# Recognition of a mixed polar and hydrophobic site on an ArsC family reductase

The site on this ArsC family reductase, from a Gammaproteobacteria bacterium, posed a problem of mixed chemistry. Charged side chains and exposed backbone lay beside a hydrophobic patch, so a partner had to cover nonpolar surface while keeping the neighbouring polar groups satisfied. The candidate was a 73-residue minibinder. All structures and changes in binding described here came from computation, and none was checked by experiment.

Target sequence: MLTIYGIPNCDTCRKARKWLEQNSVQHQFHDVRVDGLDIETLTRWADRSDWKELLNTRSLTWRKIPQADREDIAMGSAISLMLMQPTLIKRPILECEEFIAIGFTPEQYEKLIG

Starting binder sequence: QEEVEVTVLGVAEEGDEFNFVVELEGRLMMLPFTKEEVSKAVGKNVDADIDYSKYRWFLYRENGKYRLRAERA

Computed backbone of the complex, before any changes:
């Protein structure tokens, strides 16, 4: 089963969900604002990807984090920060048994699903 | 809709919400609540930092959504 994680008012999330619907791809939407996010899920994403790719280091949230907490950050510390402030996580996350995809482009989804 | 008392390990402000990191039935998870929802739970207007250690916190599910209740500790 394909699960897309995000929030409904995120433009990239809306584009990804629209692409899946338009291509008749069966999926479930996990709304982080409704069901939250547990550490097991976030740890699984970090293990299935390069965990640094999960971090939205271009976000204002990231830039507000004290440099001492960001410098030479370890995986465990990054997971803790992302759990506390999920805006640090790139959106959406598309996951199934076979793959994980971070972010959305039509080309990426076409390659993985198409 | 059974209530479960939870341990709040941290609260972070993010936009118009507070992100509660809780231990819920052996799971560590983040649950967001709007400032309005938190204000209702504690019985006063909360638009900034909250001393969550002053309260006992309870969660329950209602219509597929987590709901928050608080009592003074």
């Amino acid at each position: 089963m394909l699960t897309i994680y995000g929030i409904p008012n995120c433009d990239t999330c809306r584009k990804a969900r629209k692409w899946l619907e338009q291509n008749s791809v069966q999926h479930q939407f996990h709304d982080v604002r409704v069901d939250g996010l547990d550490i097991e899920t976030l740890t699984r994403w970090a293990d299935r990807s390069d965990w640094k790719e999960l971090l939205n280091t271009r976000s204002l949230t990231w830039r507000k984090i004290p440099q001492a907490d960001r410098e030479d950050i370890a995986m465990g510390s990054a997971i803790s920060l992302m759990l506390m402030q999920p805006t640090l996580i790139k959106r959406p996350i598309l996951e199934c048994e076979e793959f994980i995809a971070i972010g959305f482009t039509p080309e990426q989804y076409e390659k993985l699903i198409g | 809709q059974e209530e479960v008392e939870v341990t709040v390990l941290g609260v972070a402000e993010e936009g118009d919400e507070f992100n509660f990191v809780v231990e819920l039935e052996g799971r560590l998870m983040m649950l967001p609540f709007t400032k309005e929802e938190v204000s209702k739970a504690v019985g006063k207007n909360v638009d900034a930092d909250i001393d969550y250690s002053k309260y006992r916190w309870f969660l329950y599910r209602e219509n597929g959504k987590y709901r928050l209740r608080a009592e003074r500790a």

Strand 3 of the binder paired with the backbone of target Leu37 and Ile39. Side chains from strands 1 to 3 covered the target's Leu83, Met84 and Pro86, while salt bridges reached its Arg33, Asp35 and Asp38. Each step made substitutions in the incumbent, the best binder up to that point, and was judged against it.

## The hydrophobic patch and its rim

In step 1, Glu13→Asn/Met29→Arg/Met30→Phe scored far below the starting design. On strand 3, Met29 had rested on target Asp38, and Met30 had paired with the backbone of target Leu37 while covering Leu83 and Pro86. Binder Glu13 had only grazed target Gln85. A rigid ring may have fitted less well than flexible methionine, but the variant could not be placed reliably and no single cause was isolated.

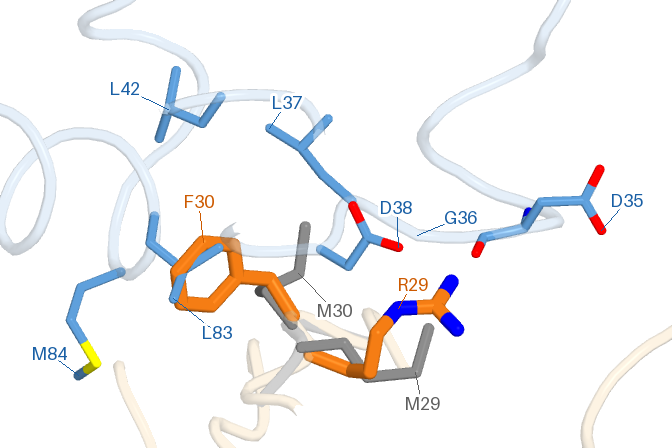
Met30→Phe and Met29→Arg overlaid on the earlier pose, with old side chains gray, new ones orange and target residues, including Leu37, Asp38 and Leu83, blue. Only one of the repeated predictions is pictured each time, with dashes for its possible hydrogen bonds; the text goes by what most predictions agree on, which may be fewer bonds.

Step 2, Glu13→Gln/Asn19→Asp/Met30→Gln, was predicted to weaken binding greatly and yielded no dependable complex. Asn19 on strand 2 had hydrogen-bonded to the backbone of target Met84. Aspartate lacks the donor group of asparagine, and glutamine at binder position 30 would bring a polar amide to a nonpolar patch, so either change could have contributed.

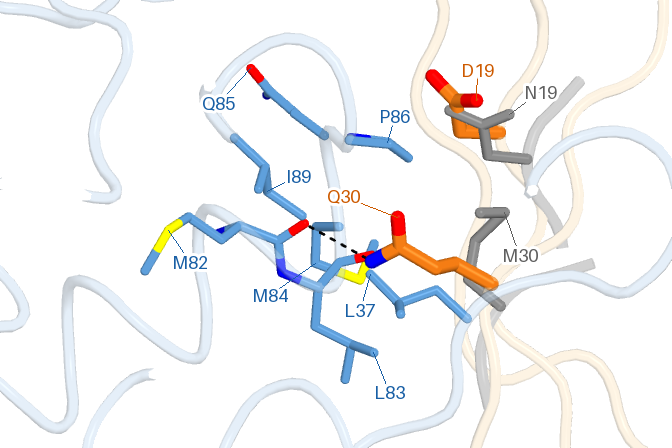
Met30→Gln and Asn19→Asp beside target Leu37, Leu83, Met84 and Pro86.

Gly10→Asp, in step 3, underperformed the starting design in silico. The strand 1 glycine had scarcely reached target Met84, whereas aspartate lay against it. The added contact probably failed to repay the cost of stripping water from a carboxylate beside a hydrophobic side chain.

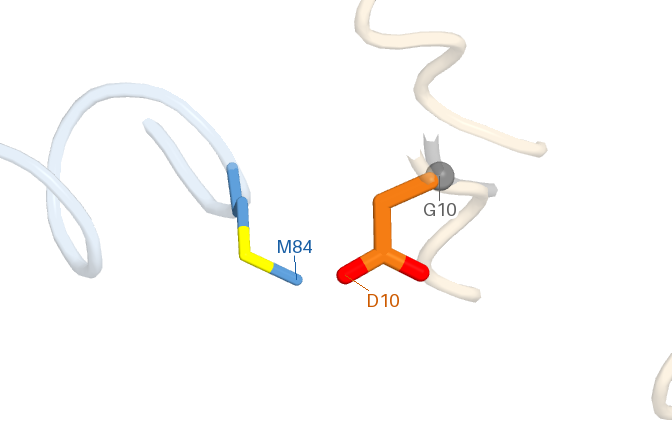
Gly10→Asp next to target Met84.

## The target's Arg33–Ile39 segment

Step 4 introduced Glu17→Tyr/Phe18→Leu/Leu28→Lys, which scored above the starting design and became the incumbent. On strand 2, Tyr17 replaced a salt bridge to target Arg33 with packing, a contact to which aromatic rings and flat guanidinium groups are well suited. Lys28 kept the backbone bond to target Ile39 and still leaned on Ile39 and Leu83, presumably through its methylene groups. Binder Leu18 had no lasting target contact, while Ala12 gained one with target Gln85. The step did not separate these contributions.

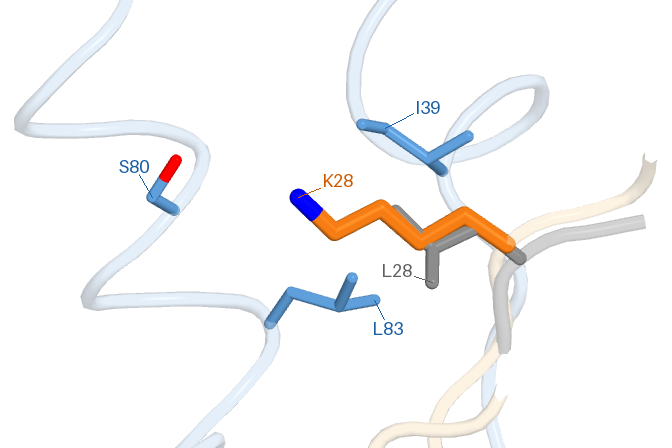
Leu28→Lys with target Ile39, Ser80 and Leu83.

In step 5, Glu23→Asp/Val38→Ala/Tyr66→Trp was predicted to strengthen binding and was carried forward. Binder positions 23, on strand 2, and 38, in the helix, made no persistent contact before or after. The larger Trp66 on strand 5 just reached target Val34 and Asp35, and the backbone of binder Glu13 gained a hydrogen bond to target Gln85. The benefit may have come from the indole's reach or from a small change in how the binder sat.

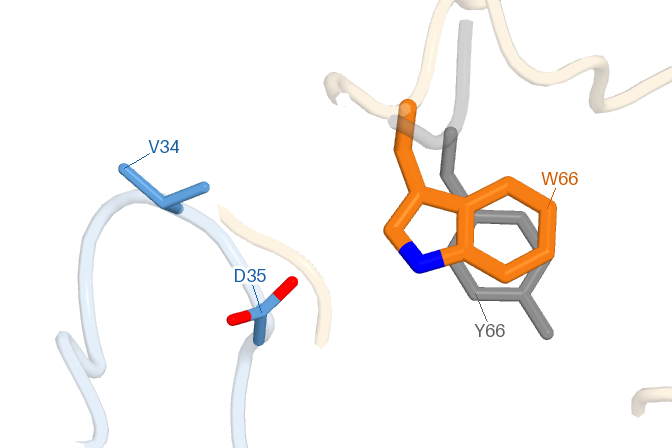
Tyr66→Trp near target Val34 and Asp35.

## The binder's sheet opposite Met84 and Arg33

Ala12→Thr/Asn19→Gln/Arg27→Ile, step 6, scored far below the incumbent and left the binding geometry uncertain. Ala12 had fitted against target Met84 and Gln85, Asn19 had bonded to the Met84 backbone, and Arg27 had formed a salt bridge with target Asp38. Branching at position 12, a longer amide at 19 and the lost charge at 27 were all possible causes.

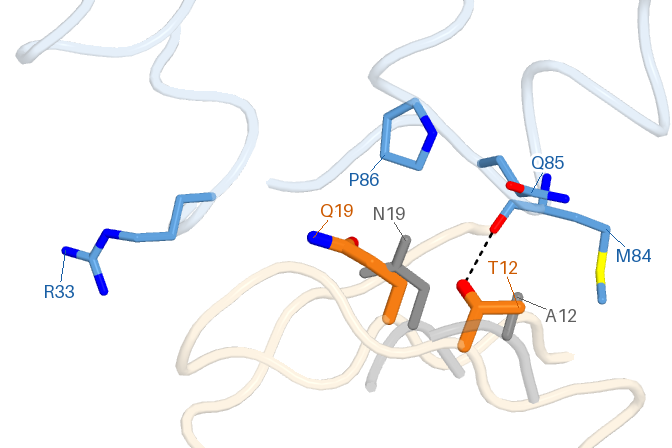
Asn19→Gln and Ala12→Thr with target Arg33, Met84, Gln85 and Pro86.

Step 7, Pro32→Leu, underperformed in silico. Leucine on strand 3 met target Arg33 as proline had, and new contacts appeared elsewhere with target Leu37, Leu83 and Pro86. However, binder Ala12 and Glu13 lost their hold on target Gln85, and Glu14 lost a salt bridge that it had by then formed with Arg33. The larger residue seemed to shift the interface at the expense of strand 1.

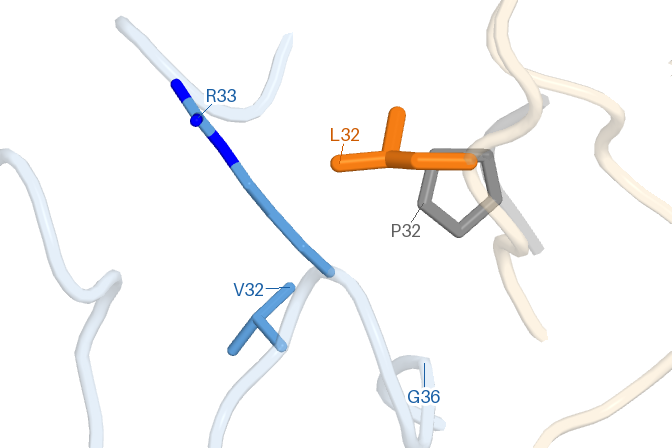
Pro32→Leu beside target Val32, Arg33 and Gly36.

With Leu59→Val in step 8, the design outperformed the incumbent in silico and replaced it. Neither side chain at this strand 4 position engaged the target consistently, yet binder Pro32 now reached target Gly36 and Trp66 settled against target Asp35. The effect was apparently indirect, perhaps because the smaller, strand-favouring valine adjusted the sheet.

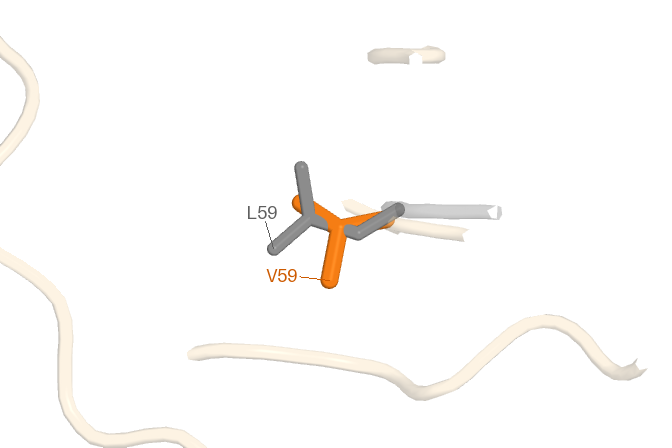
Leu59→Val, with no target residue near enough to be drawn.

Step 9, the reversion Tyr17→Glu, was predicted to weaken binding. Glutamate only brushed target Arg33, without recovering its original salt bridge, and binder Pro32 lost contact with target Gly36. This isolated one substitution from step 4 and suggested that, in this background, a ring against the arginine was worth more than an opposite charge nearby.

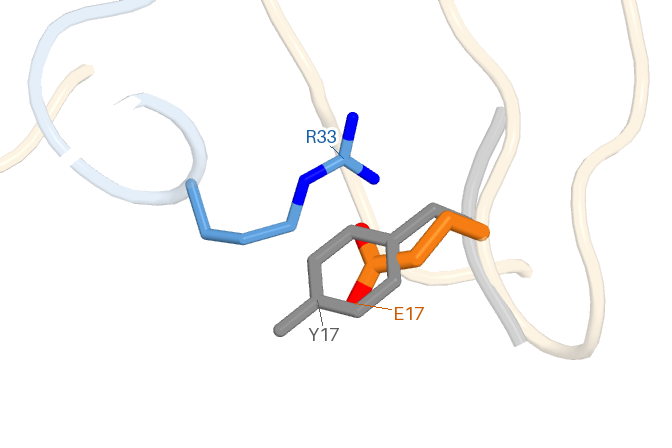
Tyr17→Glu next to target Arg33.

In step 10, Ala12→Gln/Leu31→Trp/Pro32→Thr scored far below the incumbent, and no trustworthy arrangement emerged. Ala12 had sat against target Met84 and Gln85, and Pro32 against target Arg33 and Gly36, while Leu31 had skimmed target Asp35. Added bulk on two strands may have prevented a close approach, although the loss of proline could also have mattered.

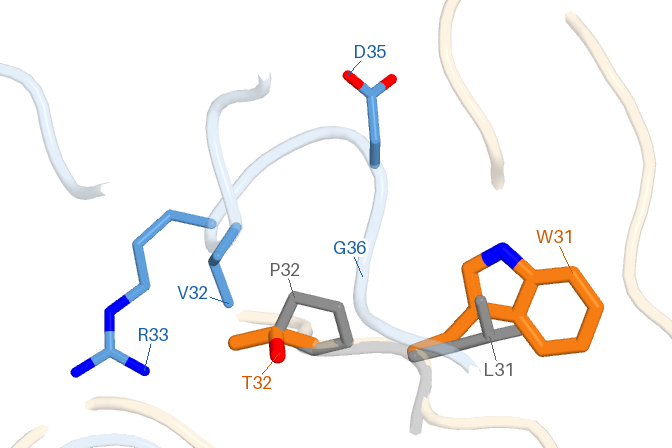
Pro32→Thr and Leu31→Trp overlaid on the earlier pose, with target Val32, Arg33, Asp35 and Gly36.

## The charged border

Glu14→Thr/Tyr17→Ala/Trp66→Arg, step 11, underperformed by a wide margin in silico. Glu14 had formed a salt bridge with target Arg33, lain against Gln85 and Thr87, and hydrogen-bonded to the backbone and side chain of Thr87. The shorter threonine bonded only to Gln85. Binder Ala17 hardly reached Arg33, and Arg66 kept the tryptophan's hydrogen bond to the backbone of target Asp35 but lost its packing. Leaving Arg33 without its acidic and aromatic partners plausibly explained part of the loss.

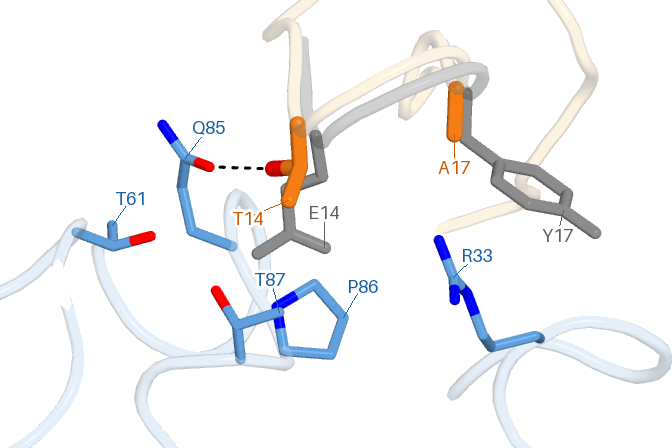
Glu14→Thr and Tyr17→Ala with target Arg33, Gln85 and Thr87.

Step 12, Arg27→Lys, scored about level with the incumbent and was not adopted. Arg27 on strand 3 no longer held its early salt bridge to target Asp38. Lysine touched that aspartate without evident benefit, which suggested that either long, basic side chain was acceptable.

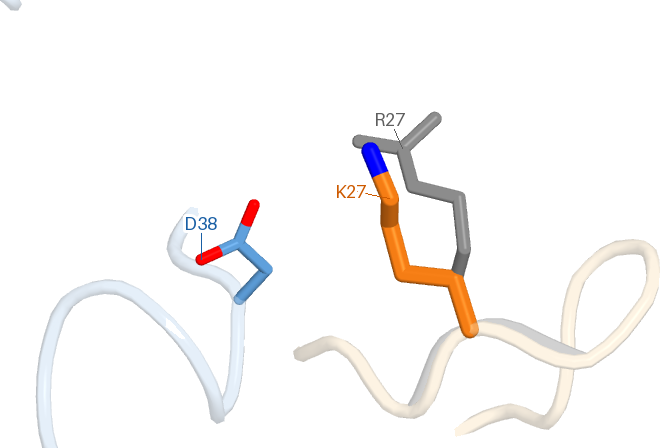
Arg27→Lys beside target Asp38.

## Strand 1 against the target's Met84–Thr87 segment

In step 13, Val11→Met/Ala12→Leu/Asn19→Asp was predicted to weaken binding sharply, and the binder found no well-defined position. All three original residues had bordered target Met84: Val11 marginally, Ala12 by packing and Asn19 through a hydrogen bond to its backbone. Leucine may have been too large despite being hydrophobic, and aspartate again removed a donor, but neither was tested alone.

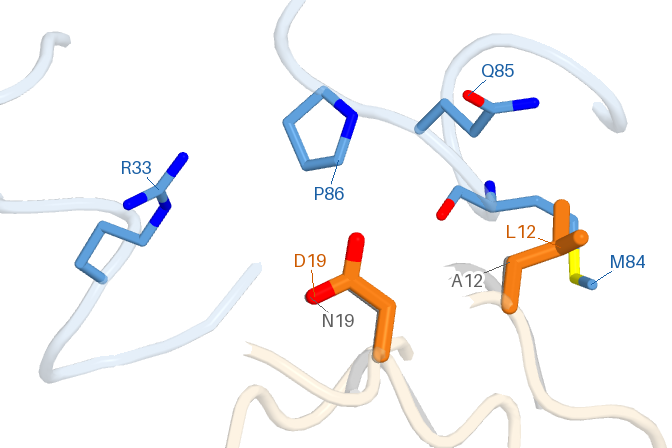
Asn19→Asp and Ala12→Leu near target Arg33, Met84, Gln85 and Pro86.

Step 14 combined Glu13→Gln/Glu14→Gln/Val21→Ala and scored far below the incumbent. Gln14 preserved the packing and the hydrogen bond to the side chain of target Thr87, but lost both the Thr87 backbone bond and the Arg33 salt bridge, hinting that the carboxylate mattered beyond its shape. Binder positions 12 and 13 parted from target Gln85. On strand 2, Ala21 still met target Met84 but fell short of Leu83, which valine had covered.

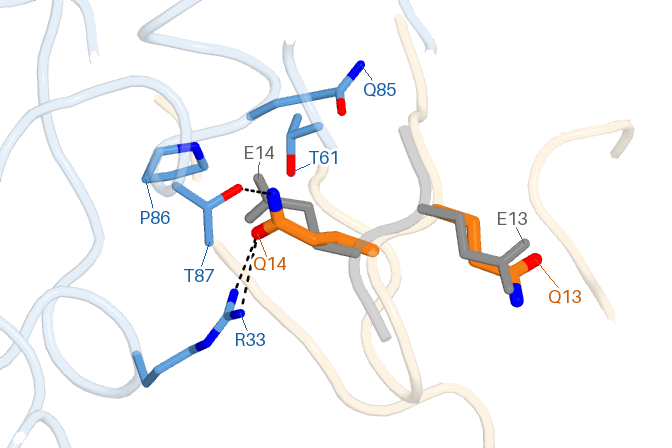
Glu14→Gln and Glu13→Gln with target Arg33, Gln85 and Thr87.

Gly10→Glu/Ala12→Gly/Leu31→Phe, in step 15, heavily underperformed in silico. Glu10 pressed an acidic side chain against target Met84, echoing step 3, while Gly12 lacked the methyl group that had contacted Met84 and Gln85. Binder Phe31 had no stable target contact. Exchanging nonpolar cover for charge at Met84 was a likely liability, though its share was unresolved.

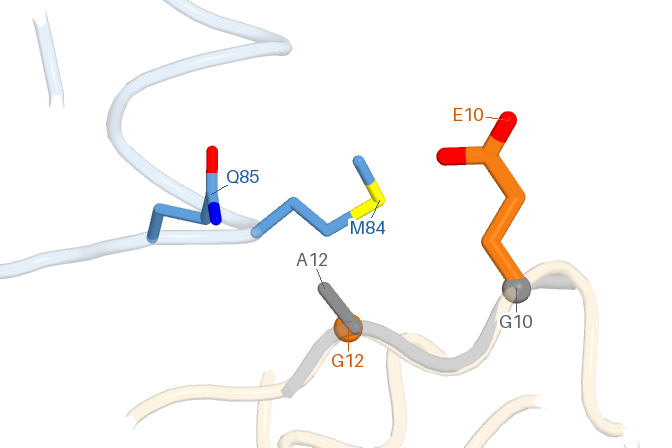
Ala12→Gly and Gly10→Glu beside target Met84 and Gln85.

## The surroundings of target Asp35

In step 16, Leu31→Tyr scored far below the incumbent. Leucine had made only glancing contact with target Asp35 and tyrosine made none that persisted, so the contacts did not explain so large a loss. Leucine may have supported the binder's own packing around strand 3, a reading consistent with the poor results of the tryptophan and phenylalanine variants.

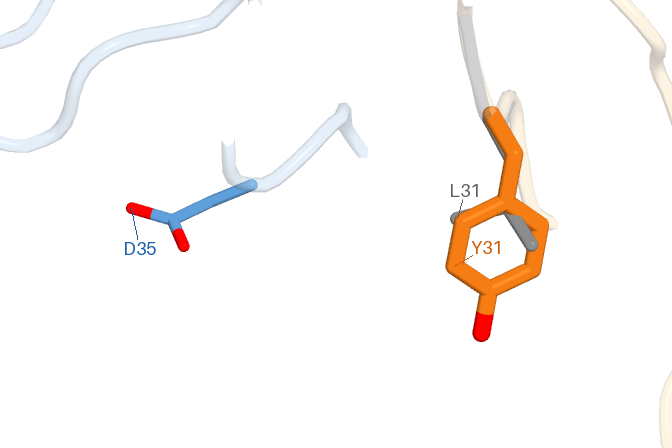
Leu31→Tyr near target Asp35.

Step 17, Glu14→Ile/Leu31→Ile/Arg61→Lys, was predicted to weaken binding severely and gave no credible docked structure. Isoleucine could not reproduce the polar bonds of Glu14 to target Arg33 and Thr87. Altered branching at binder position 31 may have added to the loss, as may the replacement of Arg61 on strand 4, which had formed a salt bridge with target Asp35.

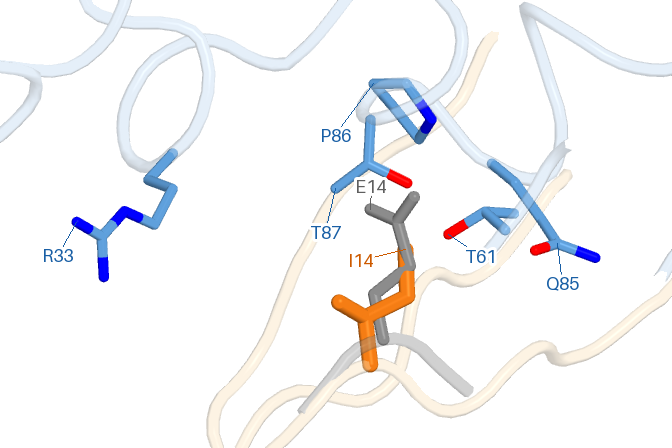
Glu14→Ile with target Arg33, Gln85 and Thr87.

## The interface as a whole

The best design was the one from step 8, which scored far above the start. It carried Glu17→Tyr/Phe18→Leu/Glu23→Asp/Leu28→Lys/Val38→Ala/Leu59→Val/Tyr66→Trp.

Final binder sequence: QEEVEVTVLGVAEEGDYLNFVVDLEGRKMMLPFTKEEASKAVGKNVDADIDYSKYRWFVYRENGKWRLRAERA

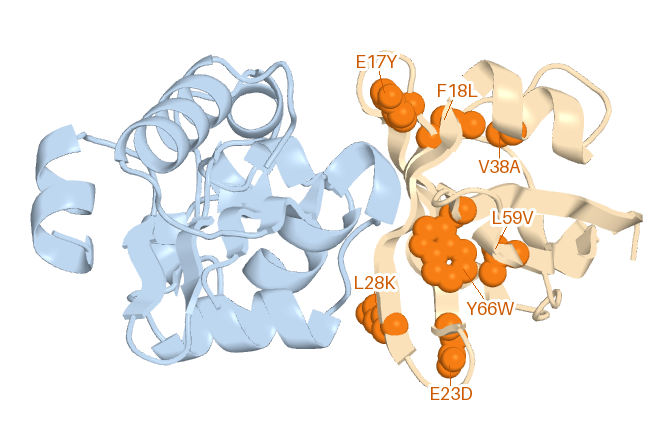
The final complex, with the target pale blue, the binder pale orange and side chains that differ from the start as orange spheres.

The predictions favoured a binder that paired its backbone at positions 28 and 30 with target Ile39 and Leu37, and covered the hydrophobic patch with small Ala12, branched Val21 and flexible Met30. Around these, they favoured an amide donor at 19 for the target's Met84 backbone, glutamate at 14 for its Arg33 and Thr87, and Arg61 and Trp66 for its Asp35. These preferences rested on modelled contacts and combined substitutions, so their individual weights remained uncertain.

Single substitutions gave firmer support to binder Tyr17 and Pro32 against target Arg33, and to Gly10, Leu31 and Val59, which had little or no target contact. Position 27 accepted either arginine or lysine. The predictions disfavoured designs that put acidic side chains beside target Met84, changed the size of binder residue 12, removed the carboxylate at 14 or placed an aromatic ring at 31.